Interviewer: The target is the C_GCAxxG_C_C family protein from Clostridiaceae bacterium.
Target sequence: MNHAADIFLSGFNCSQAVFSSFADELELDRDTALKIATGFGAGMARHQEVCGAVTGGIMALGYRYGRSSSDDASATALTYQKVNELMIRFEEENGSCLCQTILGGIDLRTEEGQKAFSDQNKKIICTKCVAEAERIVKSLIS
Starting binder, a nanobody: DVQLVESGGGLVQPGGSLRLSCAASESIESIRLMAWYRQGPGEQRELVAVITLGSRSAYADSVKGRFTISRDNAKNMVYLLMSNLRPEDTAVYYCNRNILGPWGQGTQVTVSS

Co-folded model of the target and the binder:
């Protein structure tokens, strides 16, 4: 049974790691969670927008609390409350929810940025982020 | 409430080695991420190494290739084997669980000729 940091270090991206780490608890198919989360890696396909650890958490919260009927405004409100708390706490721990800021300004859409990520061992930063997002989301679901 | 106690620090010459230990007051078999941080004089605390429950590890660039983190769940211990130490490694070293939690007193490592 793998946790987010293990899933990340086994070769999946941050969003896949966090979202799929909740699959069993949410009774969600693990392969489905991995596929849906794929495009959110590297801050959404290397655009380095919102960190994949955060978007993975958002998907887990959405699966648990989300609105599936157009007239269920209370589900939206609760989900937004949980997501807001996730993003605030994550930002407090990491300085930002944005992938580019968290990685110190390297540009993952360039070959130079991807080489810098590897050469500077930025993976430990992402490992911390996925572990933190998992911990925060677990506290919000329980 | 898991308490973590660091030990194994000391004074060592450049190029030397030390093994730091982190003893937990309770089982660490369910702790997803154990980590070592360090804080040098006048500096912010820096994440140095992490190890997952599945024994996968990652390291800060400044220590990769020189430090090895390990965990022994049966003994409730986490270790940091430090080799080829440099003066820049001088710091108080702390272990931590799940990247959040109370900090212990740490163990001082001083690398000086």
């Amino acid at each position: 049974m793998n946790h987010a940091a293990d899933i990340f270090l086994s070769g999946f991206n941050c969003s896949q790691a966090v979202f799929s780490s909740f699959a069993d608890e949410l009774e969600l198919d693990r392969d489905t969670a991995l596929k849906i989360a794929t495009g959110f890696g590297a801050g959404m396909a290397r655009h380095q927008e919102v960190c994949g650890a955060v978007t993975g958490g958002i998907m887990a919260l959405g699966y648990r609390y989300g609105r599936s009927s157009s007239d269920d405004a209370s589900a939206t409100a609760l989900t937004y409350q949980k997501v807001n708390e996730l993003m605030i706490r994550f930002e407090e721990e990491n300085g930002s929810c944005l992938c580019q800021t968290i990685l110190g300004g390297i540009d993952l859409r360039t070959e130079e940025g991807q080489k810098a990520f590897s050469d500077q061992n930025k993976k430990i930063i992402c490992t911390k982020c996925v572990a933190e997002a998992e911990r925060i989301v677990k506290s919000l679901i329980s | 409430d898991v308490q973590l106690v660091e030990s194994g620090g000391g004074l060592v010459q450049p190029g030397g080695s030390l093994r730091l230990s982190c003893a937990a007051s309770e089982s660490i078999e369910s702790i997803r991420l154990m980590a070592w941080y360090r804080q040098g004089p006048g500096e912010q605390r820096e994440l140095v190494a992490v190890i997952t429950l599945g024994s996968r590890s990652a390291y800060a660039d400044s220590v990769k290739g020189r430090f090895t983190i390990s965990r022994d769940n049966a003994k409730n211990m986490v270790y940091l084997l430090m080799s080829n130490l440099r003066p820049e490694d001088t710091a108080v070293y702390y272990c931590n669980r799940n990247i959040l939690g109370p900090w212990g007193q740490g163990t001082q490592v001083t690398v000086s000729s």
Everything said here about structure or binding is a computed prediction drawn from modeled complexes of the two proteins; none of it is a laboratory measurement. Step one edits the first binding loop, CDR1: Leu33→Pro, counting residues straight along the chain. True or false: this strengthens binding to the target.

Designer: False; predicted binding gets much weaker, so the starting design stays the running best. The binder's Leu33 makes only light contact with the target's Ala5, Thr127 and Ala131. With proline there, the model no longer settles on a dependable placement, so there are no new contacts to read. A likely reason is proline's rigid ring, which restricts the backbone and may disturb the loop's shape.

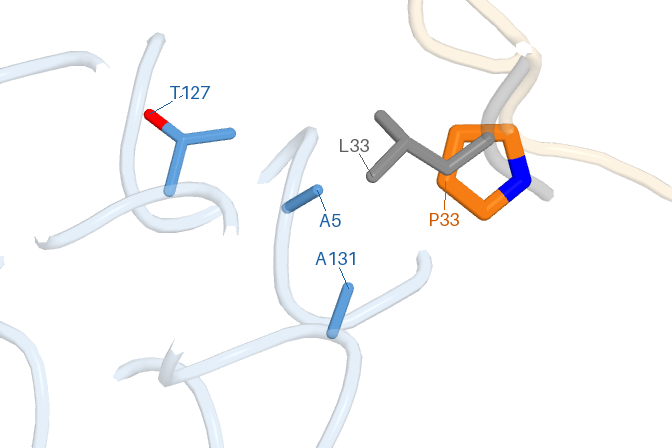
Leu33→Pro laid onto the earlier design's pose, with the old side chain gray, the new one orange and the target's Ala5, Thr127 and Ala131 blue. Each close-up shows one of several predicted models, with close polar atoms joined by dashes; the text counts only contacts that most of the models share.

Interviewer: Next door in CDR1, step two is Arg32→Ser. Does it render the binder less effective at binding the target?

Designer: No, more effective, according to the predictions, and the serine version becomes the running best. The old Arg32 has a hydrogen bond and close contact with the target's His3, plus a salt bridge with its Glu134. It also sits near the target's Lys138, which carries the same positive charge. Ser32 keeps only the contact with His3. Elsewhere, the binder's Leu33 now rests against Thr127 and its Asp61 against Asn121. My inference is that removing a positive charge from Lys138's neighborhood outweighs the lost salt bridge.

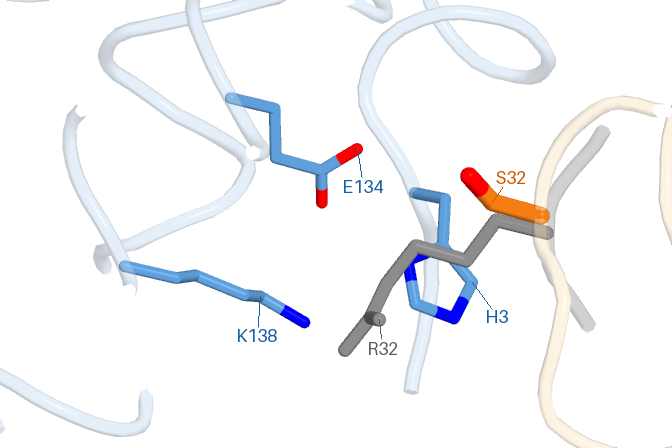
Arg32→Ser, shown with the target's His3, Glu134 and Lys138.

Interviewer: Step three moves to the second binding loop, CDR2, with Leu53→Lys. Is this variant a weaker or stronger partner for the target?

Designer: Weaker, it appears from the model, and the running best is unchanged. Leu53 only grazes the target's His3 and Asp6. Lys53 makes fuller contact with His3, yet no salt bridge with Asp6 appears, although the charges are opposite. The contacts don't explain the decline: on paper, this edit gains a little.

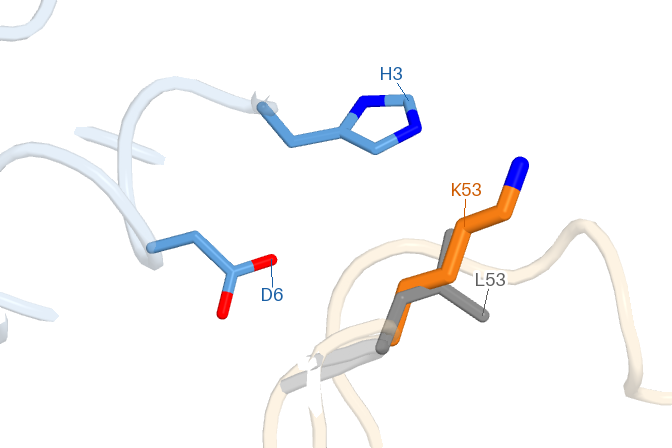
Leu53→Lys, shown with the target's His3 and Asp6.

Interviewer: Step four makes two edits in CDR2 together, Thr52→Ile and Ser57→Ile. After them, how well does this binder bind?

Designer: Probably far less well than before, so the pair is dropped. In the running best, Thr52 sits against the target's Ala5 and Asp6 and hydrogen-bonds to Asp6. Ser57 does little more than touch Leu9. The model finds no trustworthy placement for the double variant. Isoleucine's side chain cannot hydrogen-bond, so losing the link to Asp6 is a plausible cause, but the two edits arrive together and neither can be blamed alone.

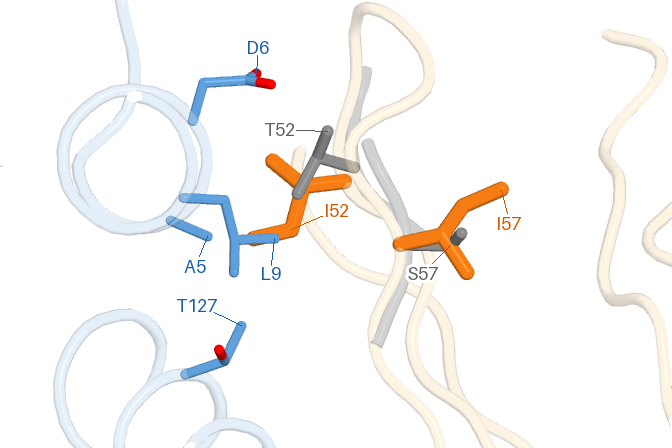
Thr52→Ile and Ser57→Ile laid onto the earlier design's pose, with the target's Ala5, Asp6, Leu9 and Thr127.

Interviewer: Step five is a single edit in CDR2, Arg56→Asp. Tighter or looser binding?

Designer: Looser, and by a wide margin in the predictions; the arginine stays. Arg56 forms a salt bridge with the target's Asp6 and lies against Leu9 and Ser10. Aspartate replaces that positive charge with a negative one, and the modeled complex loses any dependable arrangement. The simplest inference is repulsion: two negative charges now face each other where an opposite pair used to be.

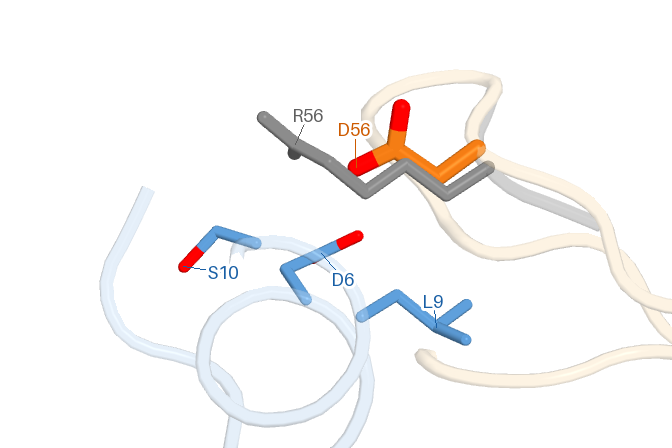
Arg56→Asp, shown with the target's Asp6, Leu9 and Ser10.

Interviewer: Step six pairs Ser32→Arg in CDR1 with Ser57→Tyr in CDR2. True or false: the pair strengthens binding.

Designer: False; binding is predicted to get weaker, and the running best keeps both serines. Arg32 regains its salt bridge with the target's Glu134 and touches His3, Glu134 and Lys138, but that again puts it close to Lys138's like charge. Tyr57 still only skims Leu9, as the serine did. Meanwhile, the binder's Asp61 and Lys64 both lose their hydrogen bonds to the target's Asn121. The crowding of positive charge fits what the reverse edit shows at position 32, though Tyr57 may share the blame.

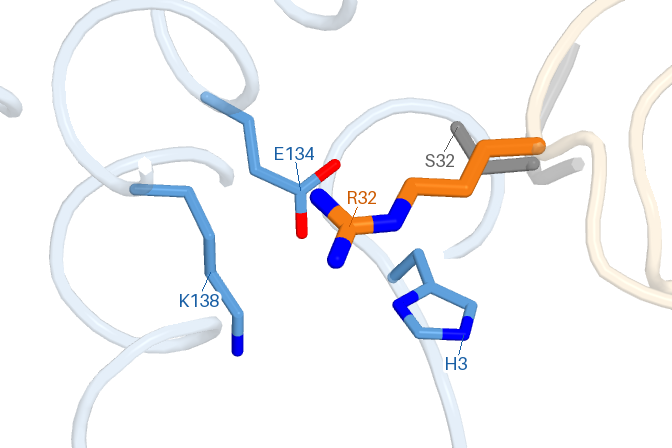
Ser32→Arg, shown with the target's His3, Glu134 and Lys138.

Interviewer: Step seven joins Ala58→Gln in CDR2 to Leu100→Asn in the third loop, CDR3. Does the pair render the binder less effective?

Designer: No, more effective, the predictions say, and both edits are carried forward. Ala58 touches only the target's Ile124; Gln58 reaches Leu9 and Lys123 as well. Leu100 barely meets Arg135, whereas Asn100 sits against Glu93 and hydrogen-bonds to it through its own backbone. Nearby, Tyr59's backbone gains a hydrogen bond to Asn121, Asn98's side chain gains one to the backbone of Lys128, and Ile99 now rests on Arg135. The price is the contacts of Asp61 and Lys64 with Asn121. Longer reach at 58 and better polar matching at 100 are both reasonable explanations, but nothing here separates them.

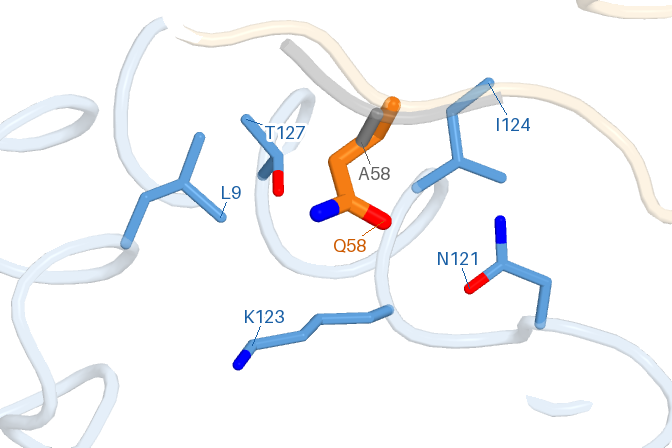
Ala58→Gln, shown with the target's Leu9, Asn121, Lys123, Ile124 and Thr127.

Interviewer: For step eight, Thr52→Ile in CDR2 comes with Ile99→Phe in CDR3. Is the result a weaker or stronger partner?

Designer: Much weaker, as modeled, so neither edit is kept. Thr52 still holds its hydrogen bond to the target's Asp6 in the running best, and Ile99 lies against Arg135. With both replaced, no reliable placement emerges. Losing the threonine's hydrogen bond may again matter, since this is the second poor pair to contain Thr52→Ile. Even so, that edit never appears alone, and phenylalanine's bulk could be at fault too.

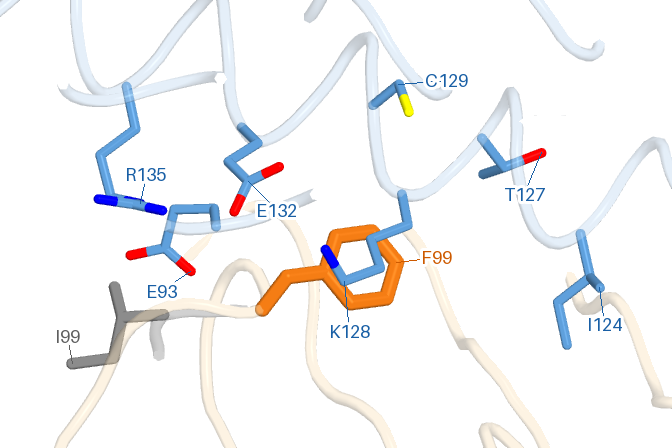
Ile99→Phe laid onto the earlier design's pose, with the target's Glu93, Ile124, Thr127, Lys128, Cys129, Glu132 and Arg135.

Interviewer: Step nine stays in CDR3 with a single edit, Asn98→Asp. How well does the binder bind after it?

Designer: Probably better than before, and Asp98 joins the running best. Asn98 hydrogen-bonds to the backbone of the target's Lys128 and, through its own backbone, to Arg135. Asp98 gives up the Lys128 bond, keeps the backbone bond to Arg135, and adds a salt bridge with Arg135 and contact with Ala131. Gln58 also gains a hydrogen bond to Asn121. The likely benefit is the new negative charge meeting Arg135's positive one, even with the binder's own positively charged Arg97 close to that same arginine.

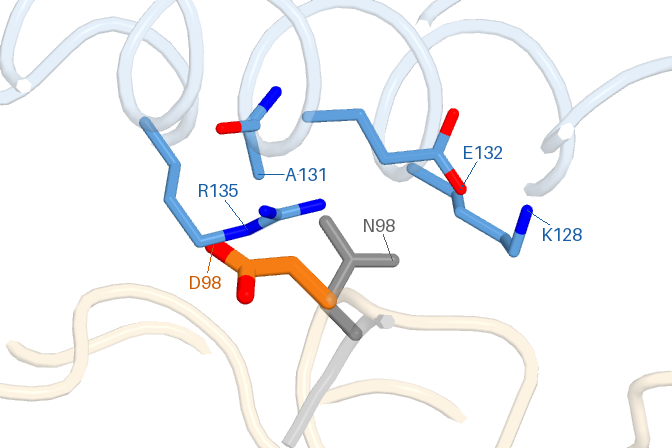
Asn98→Asp, shown with the target's Lys128, Ala131, Glu132 and Arg135.

Interviewer: Step ten combines Ser32→Lys in CDR1 with Ser55→Val in CDR2. Tighter or looser?

Designer: Looser, by a large predicted margin, and the running best stands. Ser32 rests on the target's His3, while Ser55 just brushes Asp6. The double variant has no dependable modeled placement, so its new contacts can't be described. Lysine does bring positive charge back to position 32, which would fit the trouble with arginine there, but Val55 can't be cleared.

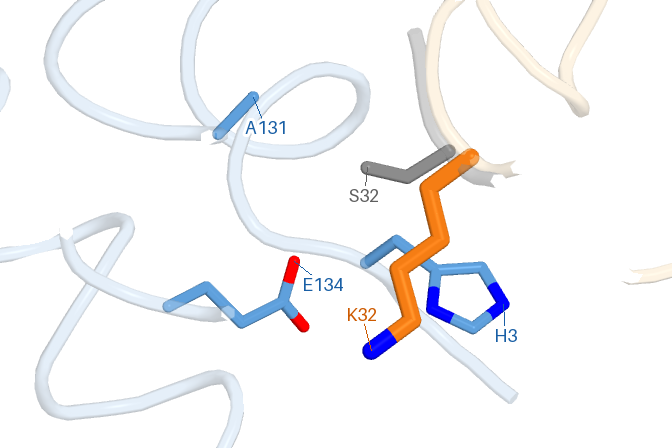
Ser32→Lys, shown with the target's His3, Ala131 and Glu134.

Interviewer: Step eleven edits two loops, with Arg56→His in CDR2 and Asn100→Asp in CDR3. True or false: this strengthens binding.

Designer: False; the prediction is weaker binding, and both edits are set aside. His56 keeps a hydrogen bond to the target's Asp6 and contact with Leu9, but the salt bridge is gone. Asn100 hydrogen-bonds to Lys128 and makes bonds with Glu93 through both its backbone and its side chain; Asp100 holds no steady contact at all. Negative aspartate probably sits poorly beside negative Glu93, though the weaker grip at 56 may contribute just as much.

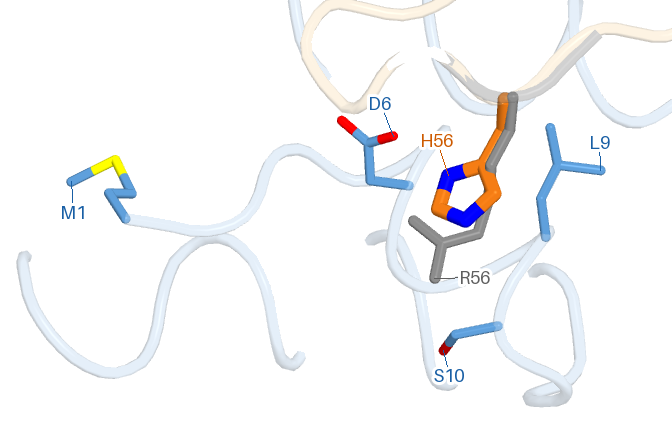
Arg56→His, shown with the target's Met1, Asp6, Leu9 and Ser10.

Interviewer: Step twelve returns to CDR3 with Asp98→Tyr. Does it render the binder less effective?

Designer: Yes, far less effective in the predictions, so Asp98 remains. Tyrosine still touches the target's Ala131 and Arg135, and adds Glu132. What disappears is the salt bridge with Arg135, along with the backbone hydrogen bond to it. The inference is that an uncharged ring, however large, doesn't replace a negative charge facing Arg135.

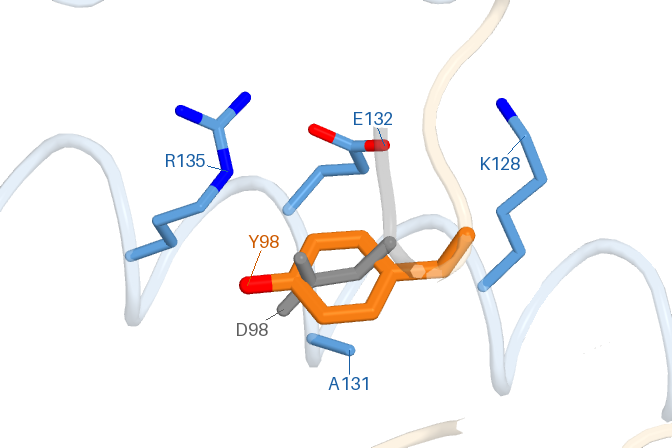
Asp98→Tyr, shown with the target's Lys128, Ala131, Glu132 and Arg135.

Interviewer: Step thirteen tests the same position with Asp98→Lys. A weaker or stronger partner?

Designer: Weaker, it appears, and again by a large predicted margin; the running best doesn't change. Lys98 still lies against the target's Arg135, but the salt bridge has become a meeting of two positive charges. The neighboring Ile99 shifts its contact from Arg135 to Lys128. Repulsion at Arg135 is the natural reading.

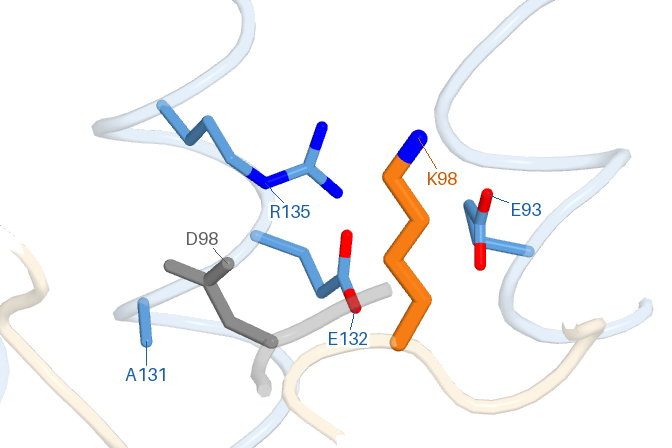
Asp98→Lys, shown with the target's Glu93, Ala131, Glu132 and Arg135.

Interviewer: Step fourteen is Ser32→Leu, back in CDR1. After this edit, how well does the binder bind?

Designer: Probably much less well than before, so serine stays at 32. Leu32 actually touches more of the target, adding Glu134 and Arg135 to His3. Yet Asp98 loses its backbone hydrogen bond to Arg135 and ends up near Glu132, a like charge. A greasy side chain among charged residues is a poor match, and that probably contributes.

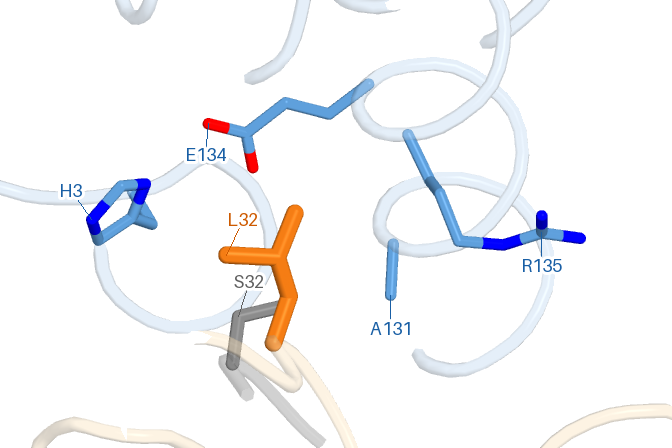
Ser32→Leu, shown with the target's His3, Ala131, Glu134 and Arg135.

Interviewer: Step fifteen is Ile99→Gly in CDR3. Tighter or looser binding?

Designer: Neither, really; the predictions put it about level, and the running best keeps its isoleucine. Gly99 has no steady contact, so Ile99's hold on the target's Arg135 is lost. Asn100 picks up contact with Arg135 but loses its backbone hydrogen bond to Glu93, and Asp98 loses both its contact with Ala131 and its backbone bond to Arg135. Those losses might suggest a decline, so the contacts don't fully explain the tie. Perhaps Ile99's greasy side chain simply adds little beside a charged arginine.

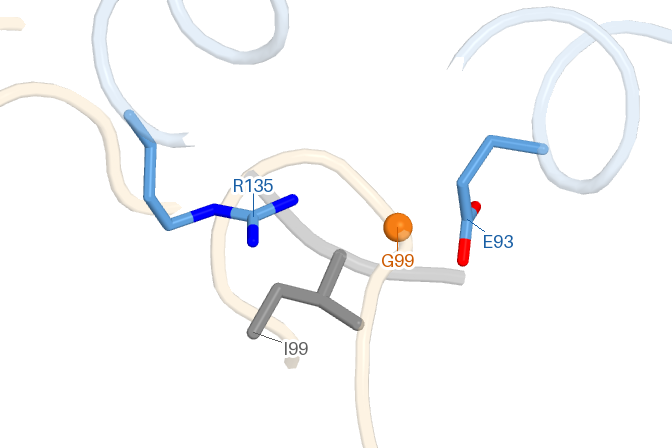
Ile99→Gly, shown with the target's Glu93 and Arg135.

Interviewer: Step sixteen is Tyr59→Asp, at the end of CDR2. True or false: it strengthens binding.

Designer: False; binding is predicted to weaken, and Tyr59 stays. The hydrogen bond from residue 59 to the target's Asn121 comes from the backbone, so it survives the change of side chain. The differences lie next door: Val50 loses contact with Thr127, and Gln58 leaves Lys123 and trades its hydrogen bond to Asn121 for one to Thr127. The edit seems to act by unsettling its neighbors, though the contacts don't show why.

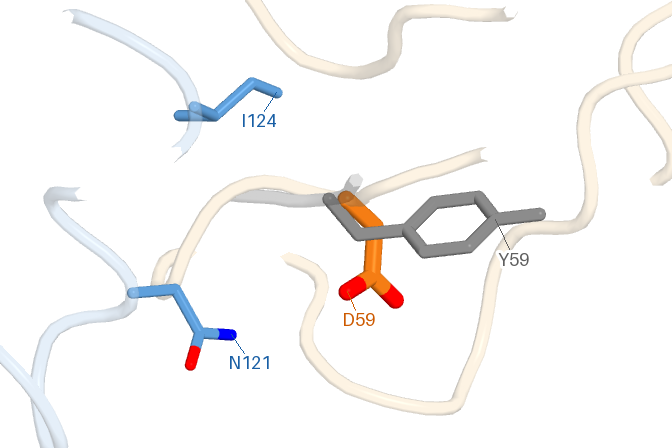
Tyr59→Asp, shown with the target's Asn121 and Ile124.

Interviewer: Step seventeen is Arg56→Val in CDR2. Does it render the binder less effective?

Designer: Yes, much less effective, by prediction, and the arginine is retained. Val56 still touches the target's Leu9 but cannot form the salt bridge with Asp6. Other contacts go too: Val50 with Thr127, Gln58's hydrogen bond to Asn121, and Asp98's backbone bond to Arg135. The lost charge pairing is the likeliest cause.

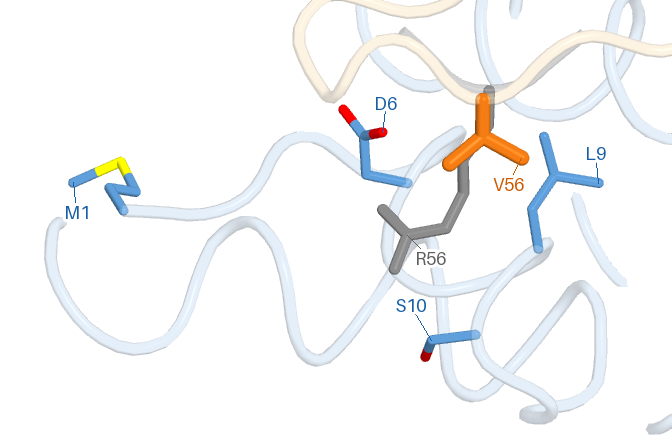
Arg56→Val, shown with the target's Met1, Asp6, Leu9 and Ser10.

Interviewer: So which design is the overall best?

Designer: The one from step nine, carrying Arg32→Ser, Ala58→Gln, Asn98→Asp and Leu100→Asn. It is predicted to bind far better than the start, with moderate confidence in the modeled interface. Whether it truly binds is unknown.
Final binder sequence: DVQLVESGGGLVQPGGSLRLSCAASESIESISLMAWYRQGPGEQRELVAVITLGSRSQYADSVKGRFTISRDNAKNMVYLLMSNLRPEDTAVYYCNRDINGPWGQGTQVTVSS

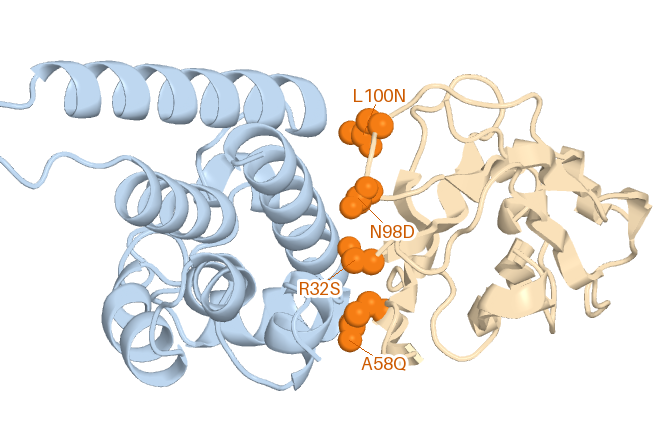
The whole final complex, with the target pale blue, the binder pale orange and the side chains that differ from the start as orange spheres.

Interviewer: What does this target want from a binder, then?

Designer: Above all, the predictions favor charges that pair correctly at two places. Position 56 wants arginine opposite the target's Asp6: aspartate and valine each do far worse alone, and histidine does worse in a pair. Position 98 wants aspartate opposite Arg135: asparagine is weaker, while tyrosine and lysine are much weaker.

Position 32 favors a small, polar serine against His3. Arginine is weaker there even with its salt bridge to Glu134, leucine is much weaker, and lysine fails in a pair. Extra contact alone is no guide to improvement.

Glutamine at 58 and asparagine at 100 look good together, with their separate shares unknown. Aspartate at 100 is doubtful near Glu93, having been seen only alongside histidine at 56. Threonine at 52, with its hydrogen bond to Asp6, looks worth keeping, since both pairs with isoleucine there do badly.

Leu33, Leu53 and Tyr59 are also best left alone: proline, lysine and aspartate, respectively, each weaken the prediction. Position 99 is more forgiving, as glycine matches isoleucine, though phenylalanine is part of a failed pair. Finally, Leu47 and Val50 supply a greasy patch against Ile124 and its neighbors; neither is ever edited, so their importance is an inference from contacts alone.